Interviewer: The target is a HicB-like antitoxin domain-containing protein from Bradyrhizobium, and the binder is an antibody Fv.

Target sequence: MDVTYYVALPFVIADDGLAAGEAVECLSANAAVMRAEALSRKPGCAGAVAFSRTGDPSSGDFSDAKLIRKFGEVPDDLSTL

Starting design: VH: QVQLQESGPGLVKPSETLSLTCTVSGFSSGGKLGHWVRQAPGKGLEWLGVIDAGGNTSYNTPFTSRLTISVDTSKNQFSLKLSSVTAADTAVYYCARGSLLTLEHWGQGTLVTVSS VL: EIVLTQSPDFQSVTPKEKVTITCRASQSVGTLLHWYQQKPDQSPKLLIKHASTLESGIPSRFSGSGSGTDFTLTINSLEAEDAATYYCQQSRDPQFTFGQGTKLEIK

Here is the predicted structure of the unmutated complex.
Amino acid sequence: MDVTYYVALPFVIADDGLAAGEAVECLSANAAVMRAEALSRKPGCAGAVAFSRTGDPSSGDFSDAKLIRKFGEVPDDLSTL
Amino acid sequence: QVQLQESGPGLVKPSETLSLTCTVSGFSSGGKLGHWVRQAPGKGLEWLGVIDAGGNTSYNTPFTSRLTISVDTSKNQFSLKLSSVTAADTAVYYCARGSLLTLEHWGQGTLVTVSS
Amino acid sequence: EIVLTQSPDFQSVTPKEKVTITCRASQSVGTLLHWYQQKPDQSPKLLIKHASTLESGIPSRFSGSGSGTDFTLTINSLEAEDAATYYCQQSRDPQFTFGQGTKLEIK
């Protein structure tokens, strides 16, 4: 049975470009969007994304992340989420 | 390793408000959800509610009129307030860090007794 | 509300025996059923997630099975340290519910 997670993920500046910060689980898509926006405004944060991921927890197979919103500077390729 | 510790008064008078704080240390507190669960003496586990880092909440239906869960990410804390308590609210209160699916890390629990 | 009913409420068991605990949901939860162990005077610990996946660090003598409404926790070759109360929990409904618990004691 599939479930959907909602995540806000900030990106911070590192030596070799943008690095993902700590992912933040949220209760809804709107909560993830609002959280990503707030994270993108923090000092040291270049940007953030809100995304969802759907999968079957019993098998461990999850679909690719579905982008909901971007804020600020984020990697061009988000397929590795 | 993630560690959670409940704190607050162990004795609360009937009709007053039960107030507890969970402090999260170790691994980052911002990535997972904060849950509250209670267990009356000799009884089973009862889920109370959950909060995300943005302050959005979901409560177990019987508690919606009396329960408030809040978060202070700057202190790595989330808190519980339960108003208008009675003896039926006497329980060990656990905070837990988890997902929308499971409760992976639990505090040690704190007994709150409601008594005159 | 999804009600979880465990069976038995209490079981006195002998070390080395196979122990089976059941959990029945009032409506289908798919595989979104999880098991916790609570030893005396301790907080609960996640044992099995998603019906059958052992949490990291849990001994292989524990296993879970089932889907829909009927679920089983099995302890193959019980050890004395397994004396505890076991709870199932569902997450199909965002309002988590727990079974009433099954207490295992050593004979």
């Amino acid at each position: 049975m599939d479930v959907t997670y909602y995540v806000a993920l900030p990106f911070v500046i590192a030596d070799d470009g943008l690095a993902a910060g700590e992912a933040v689980e949220c209760l809804s898509a709107n909560a993830a969007v609002m959280r990503a926006e707030a994270l993108s405004r923090k000092p040291g944060c270049a940007g953030a994304v809100a995304f969802s991921r759907t999968g079957d927890p019993s098998s461990g197979d999850f679909s690719d992340a579905k982008l909901i919103r971007k804020f600020g500077e984020v990697p061009d390729d988000l397929s590795t989420l | 390793q993630v560690q959670l510790q409940e704190s607050g008064p162990g004795l609360v008078k009937p009709s007053e408000t039960l107030s507890l704080t969970c402090t999260v240390s170790g691994f980052s507190s911002g990535g997972k959800l904060g849950h509250w669960v209670r267990q009356a003496p000799g009884k089973g586990l009862e889920w109370l509610g959950v909060i995300d880092a943005g302050g959005n909440t979901s409560y177990n239906t019987p508690f919606t009129s009396r329960l408030t869960i809040s978060v202070d990410t700057s202190k790595n804390q989330f808190s519980l307030k339960l108003s208008s308590v009675t003896a039926a609210d006497t329980a060990v209160y656990y905070c837990a860090r988890g997902s929308l699916l499971t409760l992976e890390h639990w505090g040690q629990g704190t007994l709150v007794t409601v008594s005159s | 509300e999804i009600v979880l009913t465990q069976s038995p409420d209490f079981q006195s068991v002998t070390p080395k025996e196979k122990v089976t605990i059941t959990c029945r949901a009032s409506q289908s939860v798919g595989t979104l059923l999880h098991w916790y162990q609570q030893k005396p005077d301790q907080s609960p610990k996640l044992l099995i997630k998603h019906a059958s996946t052992l949490e990291s660090g849990i001994p292989s003598r524990f296993s879970g099975s089932g889907s829909g409404t009927d679920f089983t926790l099995t302890i193959n070759s019980l050890e004395a340290e397994d004396a505890a109360t076991y709870y199932c929990q569902q997450s199909r409904d965002p309002q988590f519910t727990f079974g009433q618990g099954t207490k295992l004691e050593i004979k």

How does this design sit on the target?

Designer: Every structure and outcome here is computed, and none is a measurement of binding. HC and LC mark the binder's heavy and light chains, numbered sequentially along each chain rather than by an antibody scheme.

HC L33, V50, D52 and L100 gather around target L27. The HC G31 backbone hydrogen-bonds to target E22 and E25, the HC L100 backbone to target E25, and HC D52 to the backbone of target L27. HC L101 rests against target V3, Y5 and P57, while LC T31, L32, H50 and R92 cover target M1, V3, P57 and S58.

Interviewer: What does the first trial, HC L33V/L100P, do?

Designer: Predicted binding is reduced. Both leucines lie against target L27 in the starting design, and the variant has no reliable placement. Valine is shorter, and proline constrains the backbone at a position that bonded to target E25, so either could be responsible.

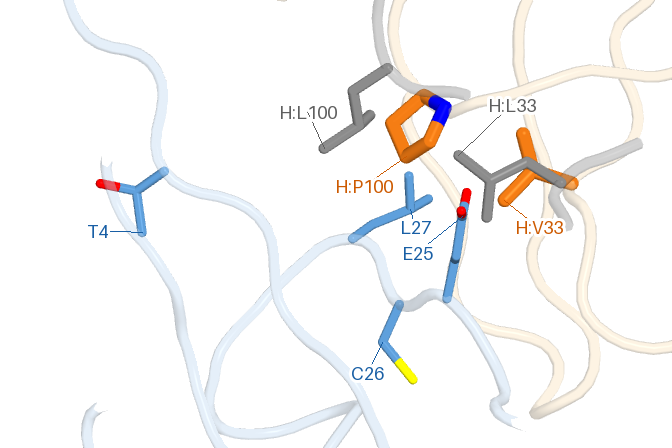
HC L33V/L100P near target T4, E25, C26 and L27, with old side chains gray, new ones orange and target residues blue. Here and below, any dashes link polar atoms that lie close in one sampled model; the text follows the consensus of the predictions, so the two can differ.

Interviewer: What about HC G54D?

Designer: The modelled interaction gets weaker. The glycine only grazes target R35. Aspartate might seem a natural partner for arginine, but the variant's position is too uncertain to show any pairing.

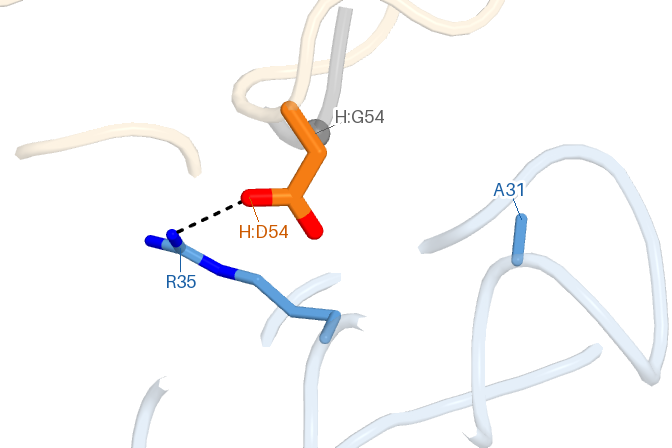
HC G54D beside target A31 and R35.

Interviewer: And HC V50L/L101I?

Designer: That pair is predicted to impair binding. HC V50 originally meets target L27, and HC L101 meets target V3, Y5 and P57. No dependable arrangement emerges afterwards. Both substitutions stay hydrophobic, which suggests that shape matters at one or both sites.

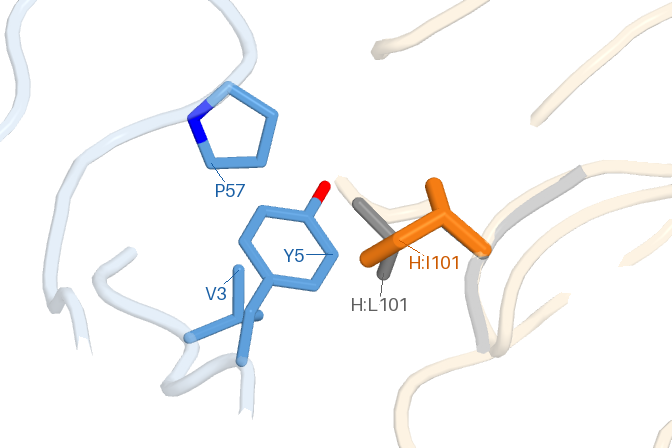
HC L101I overlaid on the earlier pose, with target V3, Y5 and P57.

Interviewer: How does HC N56W/G98H fare?

Designer: Predicted binding drops. HC N56 lightly brushes target L27 and A31, and HC G98 has no consistent target contact. Added bulk could crowd the interface or disturb the loops, but the new contacts are unresolved and the two effects cannot be separated.

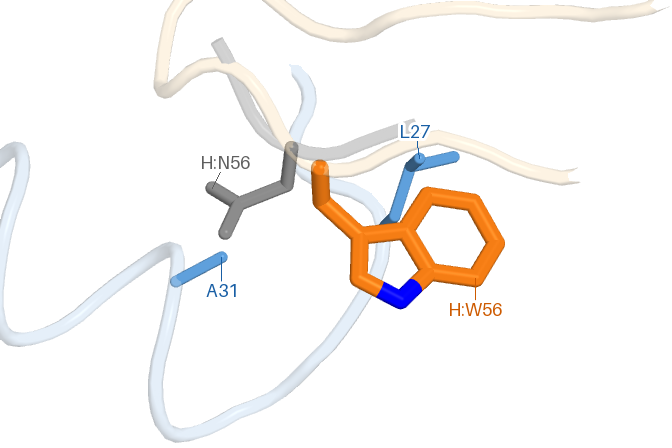
HC N56W superimposed on the earlier pose, near target L27 and A31.

Interviewer: What happens with HC L33T?

Designer: It weakens the modelled interaction. The variant cannot be placed with confidence, but a shorter, more polar threonine plausibly covers target E25 and L27 less well than leucine does.

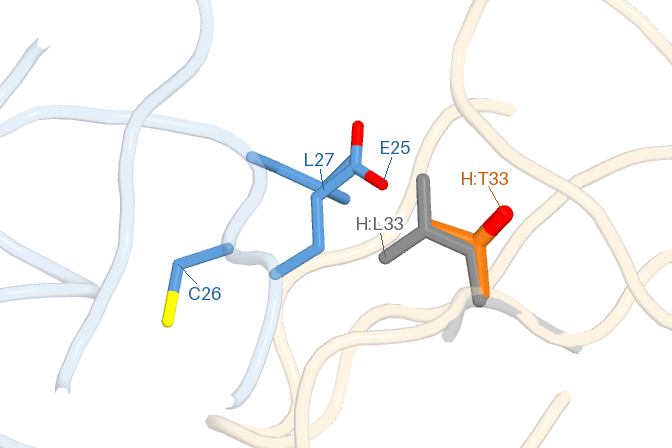
HC L33T laid over the earlier pose, with target E25, C26 and L27.

Interviewer: On the other chain, what does LC G30W do?

Designer: Binding is predicted to be weaker. The glycine just reaches target M1. Tryptophan can pack well against methionine, but here no trustworthy pose forms, perhaps because the loop cannot accommodate the ring.

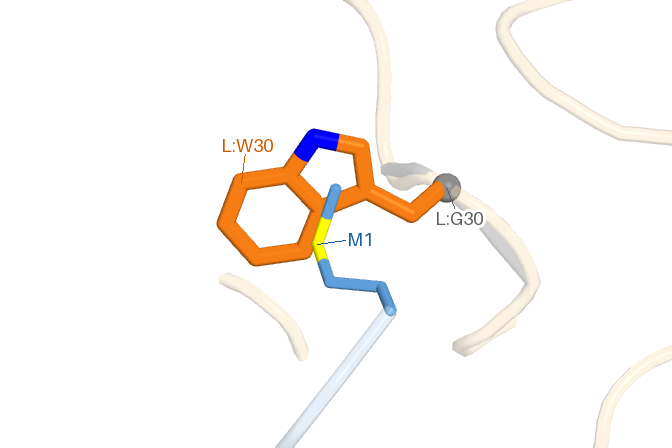
LC G30W overlaid on the earlier pose, beside target M1.

Interviewer: And LC R92F?

Designer: This substitution reduces predicted binding. Arginine lies against target M1, while the phenylalanine's placement is uncertain. A flexible, charged side chain may suit this spot better than a rigid ring.

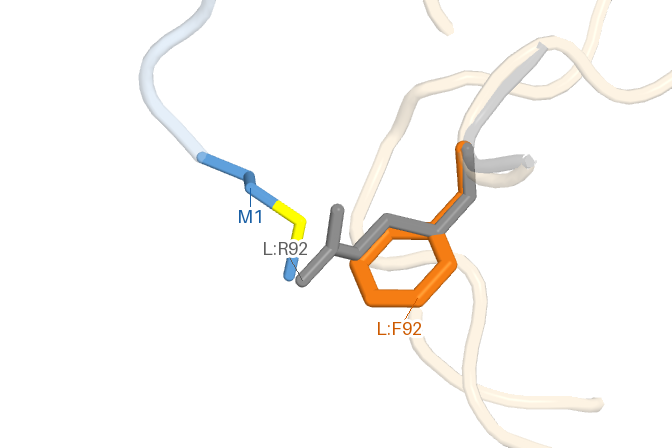
LC R92F superimposed on the earlier pose, next to target M1.

Interviewer: What comes of HC G54Q?

Designer: The computed interaction weakens, so the starting design remains the best design so far. Glycine's faint contact with target R35 gives way to an unsettled pose. Since both aspartate and neutral glutamine do worse, this position may need glycine's small size or backbone freedom.

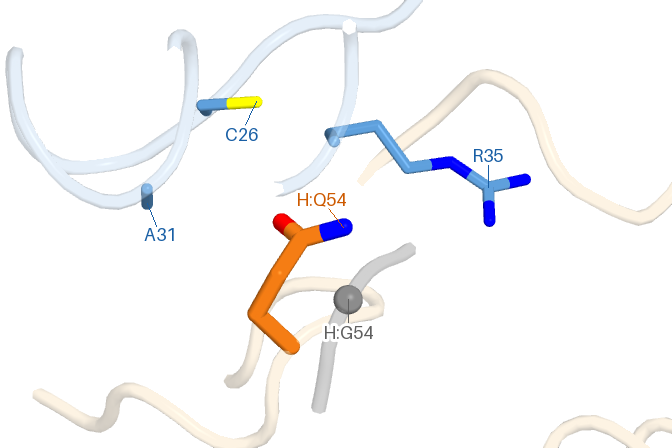
HC G54Q with target C26, A31 and R35.

Interviewer: How about HC A53L/L100K?

Designer: Predicted binding is greatly improved, and this becomes the best design so far. HC L53 packs against target V24, where alanine only skimmed target V24 and R35. HC K100 keeps the backbone hydrogen bond to target E25, trades packing on target L27 for V3 and Y5, and adds a hydrogen bond to the target T4 backbone.

Lysine may fit because its hydrocarbon stem can pack while its tip donates hydrogen bonds, though this trial cannot divide the credit. Meanwhile, LC T31 loses its packing against target S58, and LC L32 against target P57.

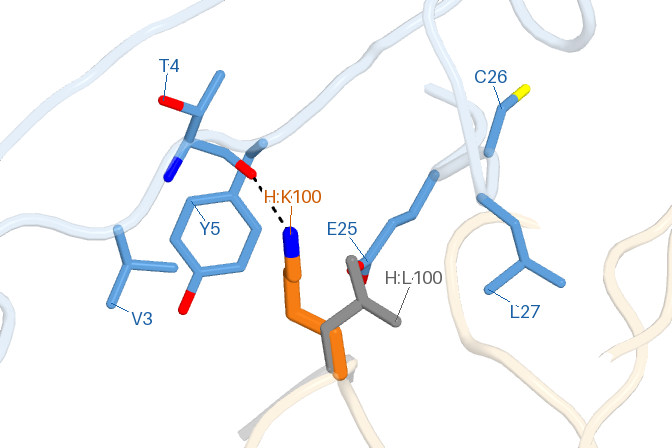
HC L100K among target V3, T4, Y5, E25, C26 and L27.

Interviewer: With both carried forward, what does HC G30T do?

Designer: The modelled interaction gets much stronger, so the threonine stays. Glycine hardly reached target E22, whereas threonine hydrogen-bonds to it through both backbone and side chain. A hydroxyl suits an acidic partner, which probably explains the gain. Elsewhere, LC T31 regains its packing against target S58, and HC N56 loses packing against target A31.

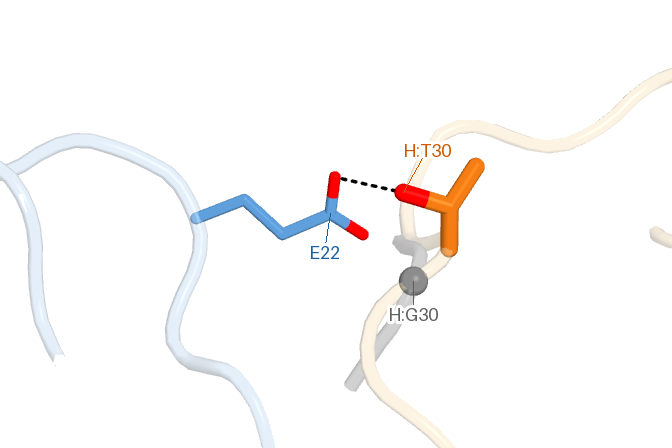
HC G30T beside target E22.

Interviewer: What about HC L53A, which restores the alanine?

Designer: It is predicted to improve binding, making this the best design so far. Packing against target V24 gives way to glancing contact with target V24 and R35, so the contacts don't explain the gain. The result does suggest that HC L100K drove the improvement from the earlier pair.

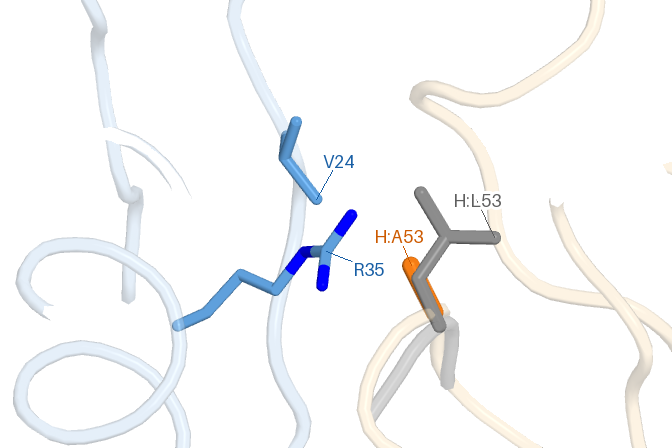
HC L53A near target V24 and R35.

Interviewer: From there, how does HC L33F do?

Designer: Predicted binding falls sharply. The ring keeps leucine's contacts with target E25 and L27 and adds target C26. However, the backbone hydrogen bonds from HC G31 to target E22 and from HC K100 to target E25 disappear, as does HC L101's packing against target Y5. The larger side chain may push neighbouring loops out of position.

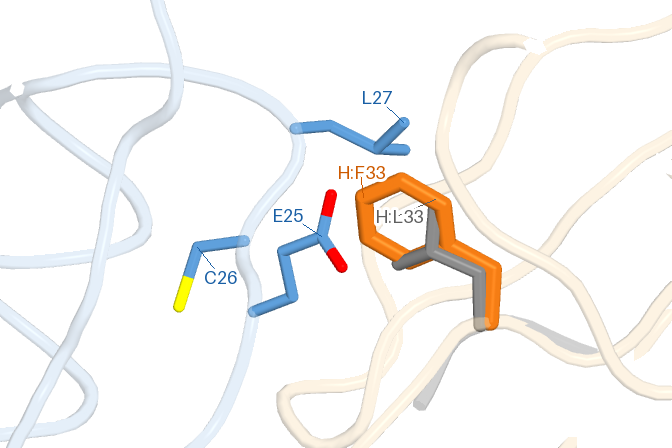
HC L33F with target E25, C26 and L27.

Interviewer: And HC D52S?

Designer: The modelled interaction becomes far weaker. Aspartate sits against target C26 and L27 and hydrogen-bonds to the latter's backbone. With serine there is no convincing pose, possibly because it is too short to keep that bond.

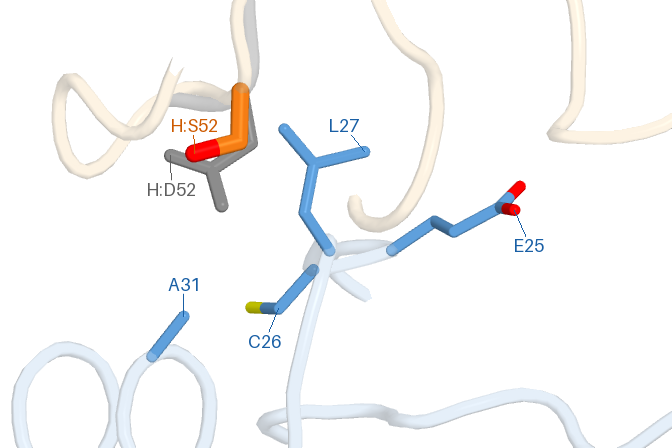
HC D52S laid over the earlier pose, with target E25, C26, L27 and A31.

Interviewer: What does HC S28H change?

Designer: Predicted binding is essentially unchanged, and serine is kept. Its hydrogen bond to target E22 becomes a marginal contact with histidine, and LC T31 loses a hydrogen bond to target S58. Those bonds appear to be dispensable here.

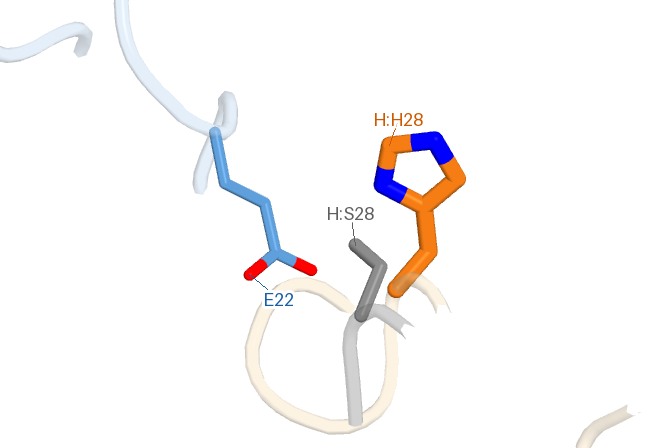
HC S28H next to target E22.

Interviewer: What happens with HC S29L/L33I?

Designer: Together they are predicted to impair binding severely. HC position 29 only brushes target E22 either way, and isoleucine still meets target E25 and L27. Yet HC G31 loses its backbone bond to target E22, HC K100 its packing against target V3, and HC L101 its packing against target P57. Isoleucine's branching near the backbone could shift the fit, but HC S29L may also contribute.

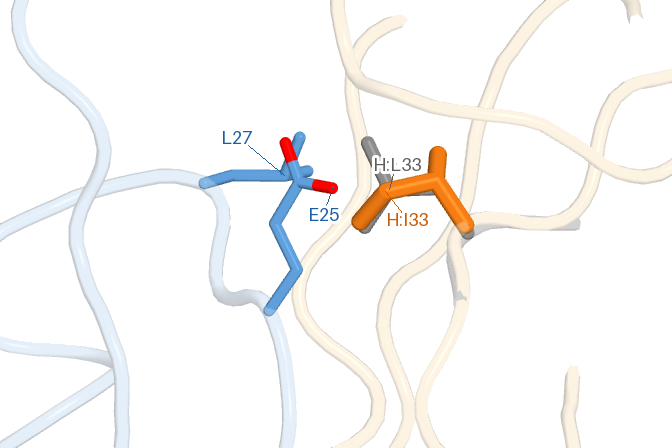
HC L33I beside target E25 and L27.

Interviewer: Which design is best overall?

Designer: The one carrying HC G30T/L100K, whose predicted binding is far stronger than the starting design's and whose interface is modelled with confidence.

Its sequence: VH: QVQLQESGPGLVKPSETLSLTCTVSGFSSTGKLGHWVRQAPGKGLEWLGVIDAGGNTSYNTPFTSRLTISVDTSKNQFSLKLSSVTAADTAVYYCARGSKLTLEHWGQGTLVTVSS VL: EIVLTQSPDFQSVTPKEKVTITCRASQSVGTLLHWYQQKPDQSPKLLIKHASTLESGIPSRFSGSGSGTDFTLTINSLEAEDAATYYCQQSRDPQFTFGQGTKLEIK

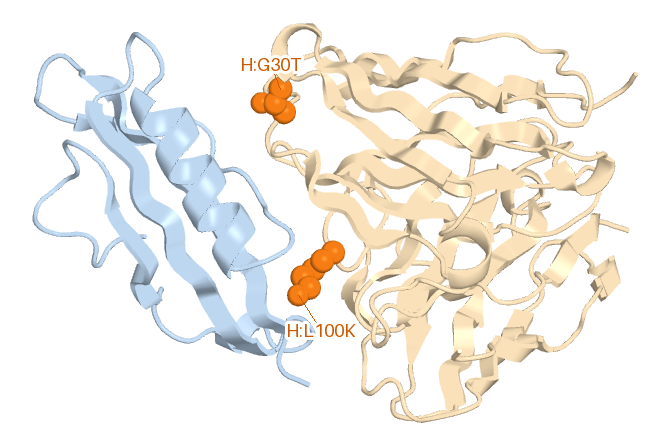
The whole final complex, with the target pale blue, the binder pale orange and the HC G30T/L100K side chains as orange spheres.

Interviewer: So what does this target want from a binder?

Designer: The predictions favor hydrogen bonds arranged around closely fitted packing. Threonine at HC 30 and the HC G31 backbone engage target E22. Lysine at HC 100 lies along target V3 and Y5 and reaches the target T4 backbone, while its own backbone holds target E25. Around target L27, they favor leucine at HC 33 and aspartate at HC 52. Hydrophobic HC V50 and L101 are best kept, though they were only changed together, and arginine is preferred to phenylalanine at LC 92, beside target M1.

They disfavor reshaping HC L33, shortening HC D52, and putting larger side chains at HC G54 or LC G30. Extra contact alone is a poor guide: both phenylalanine at HC 33 and leucine at HC 53 pack more against the target, yet each gives weaker predicted binding than the smaller residue.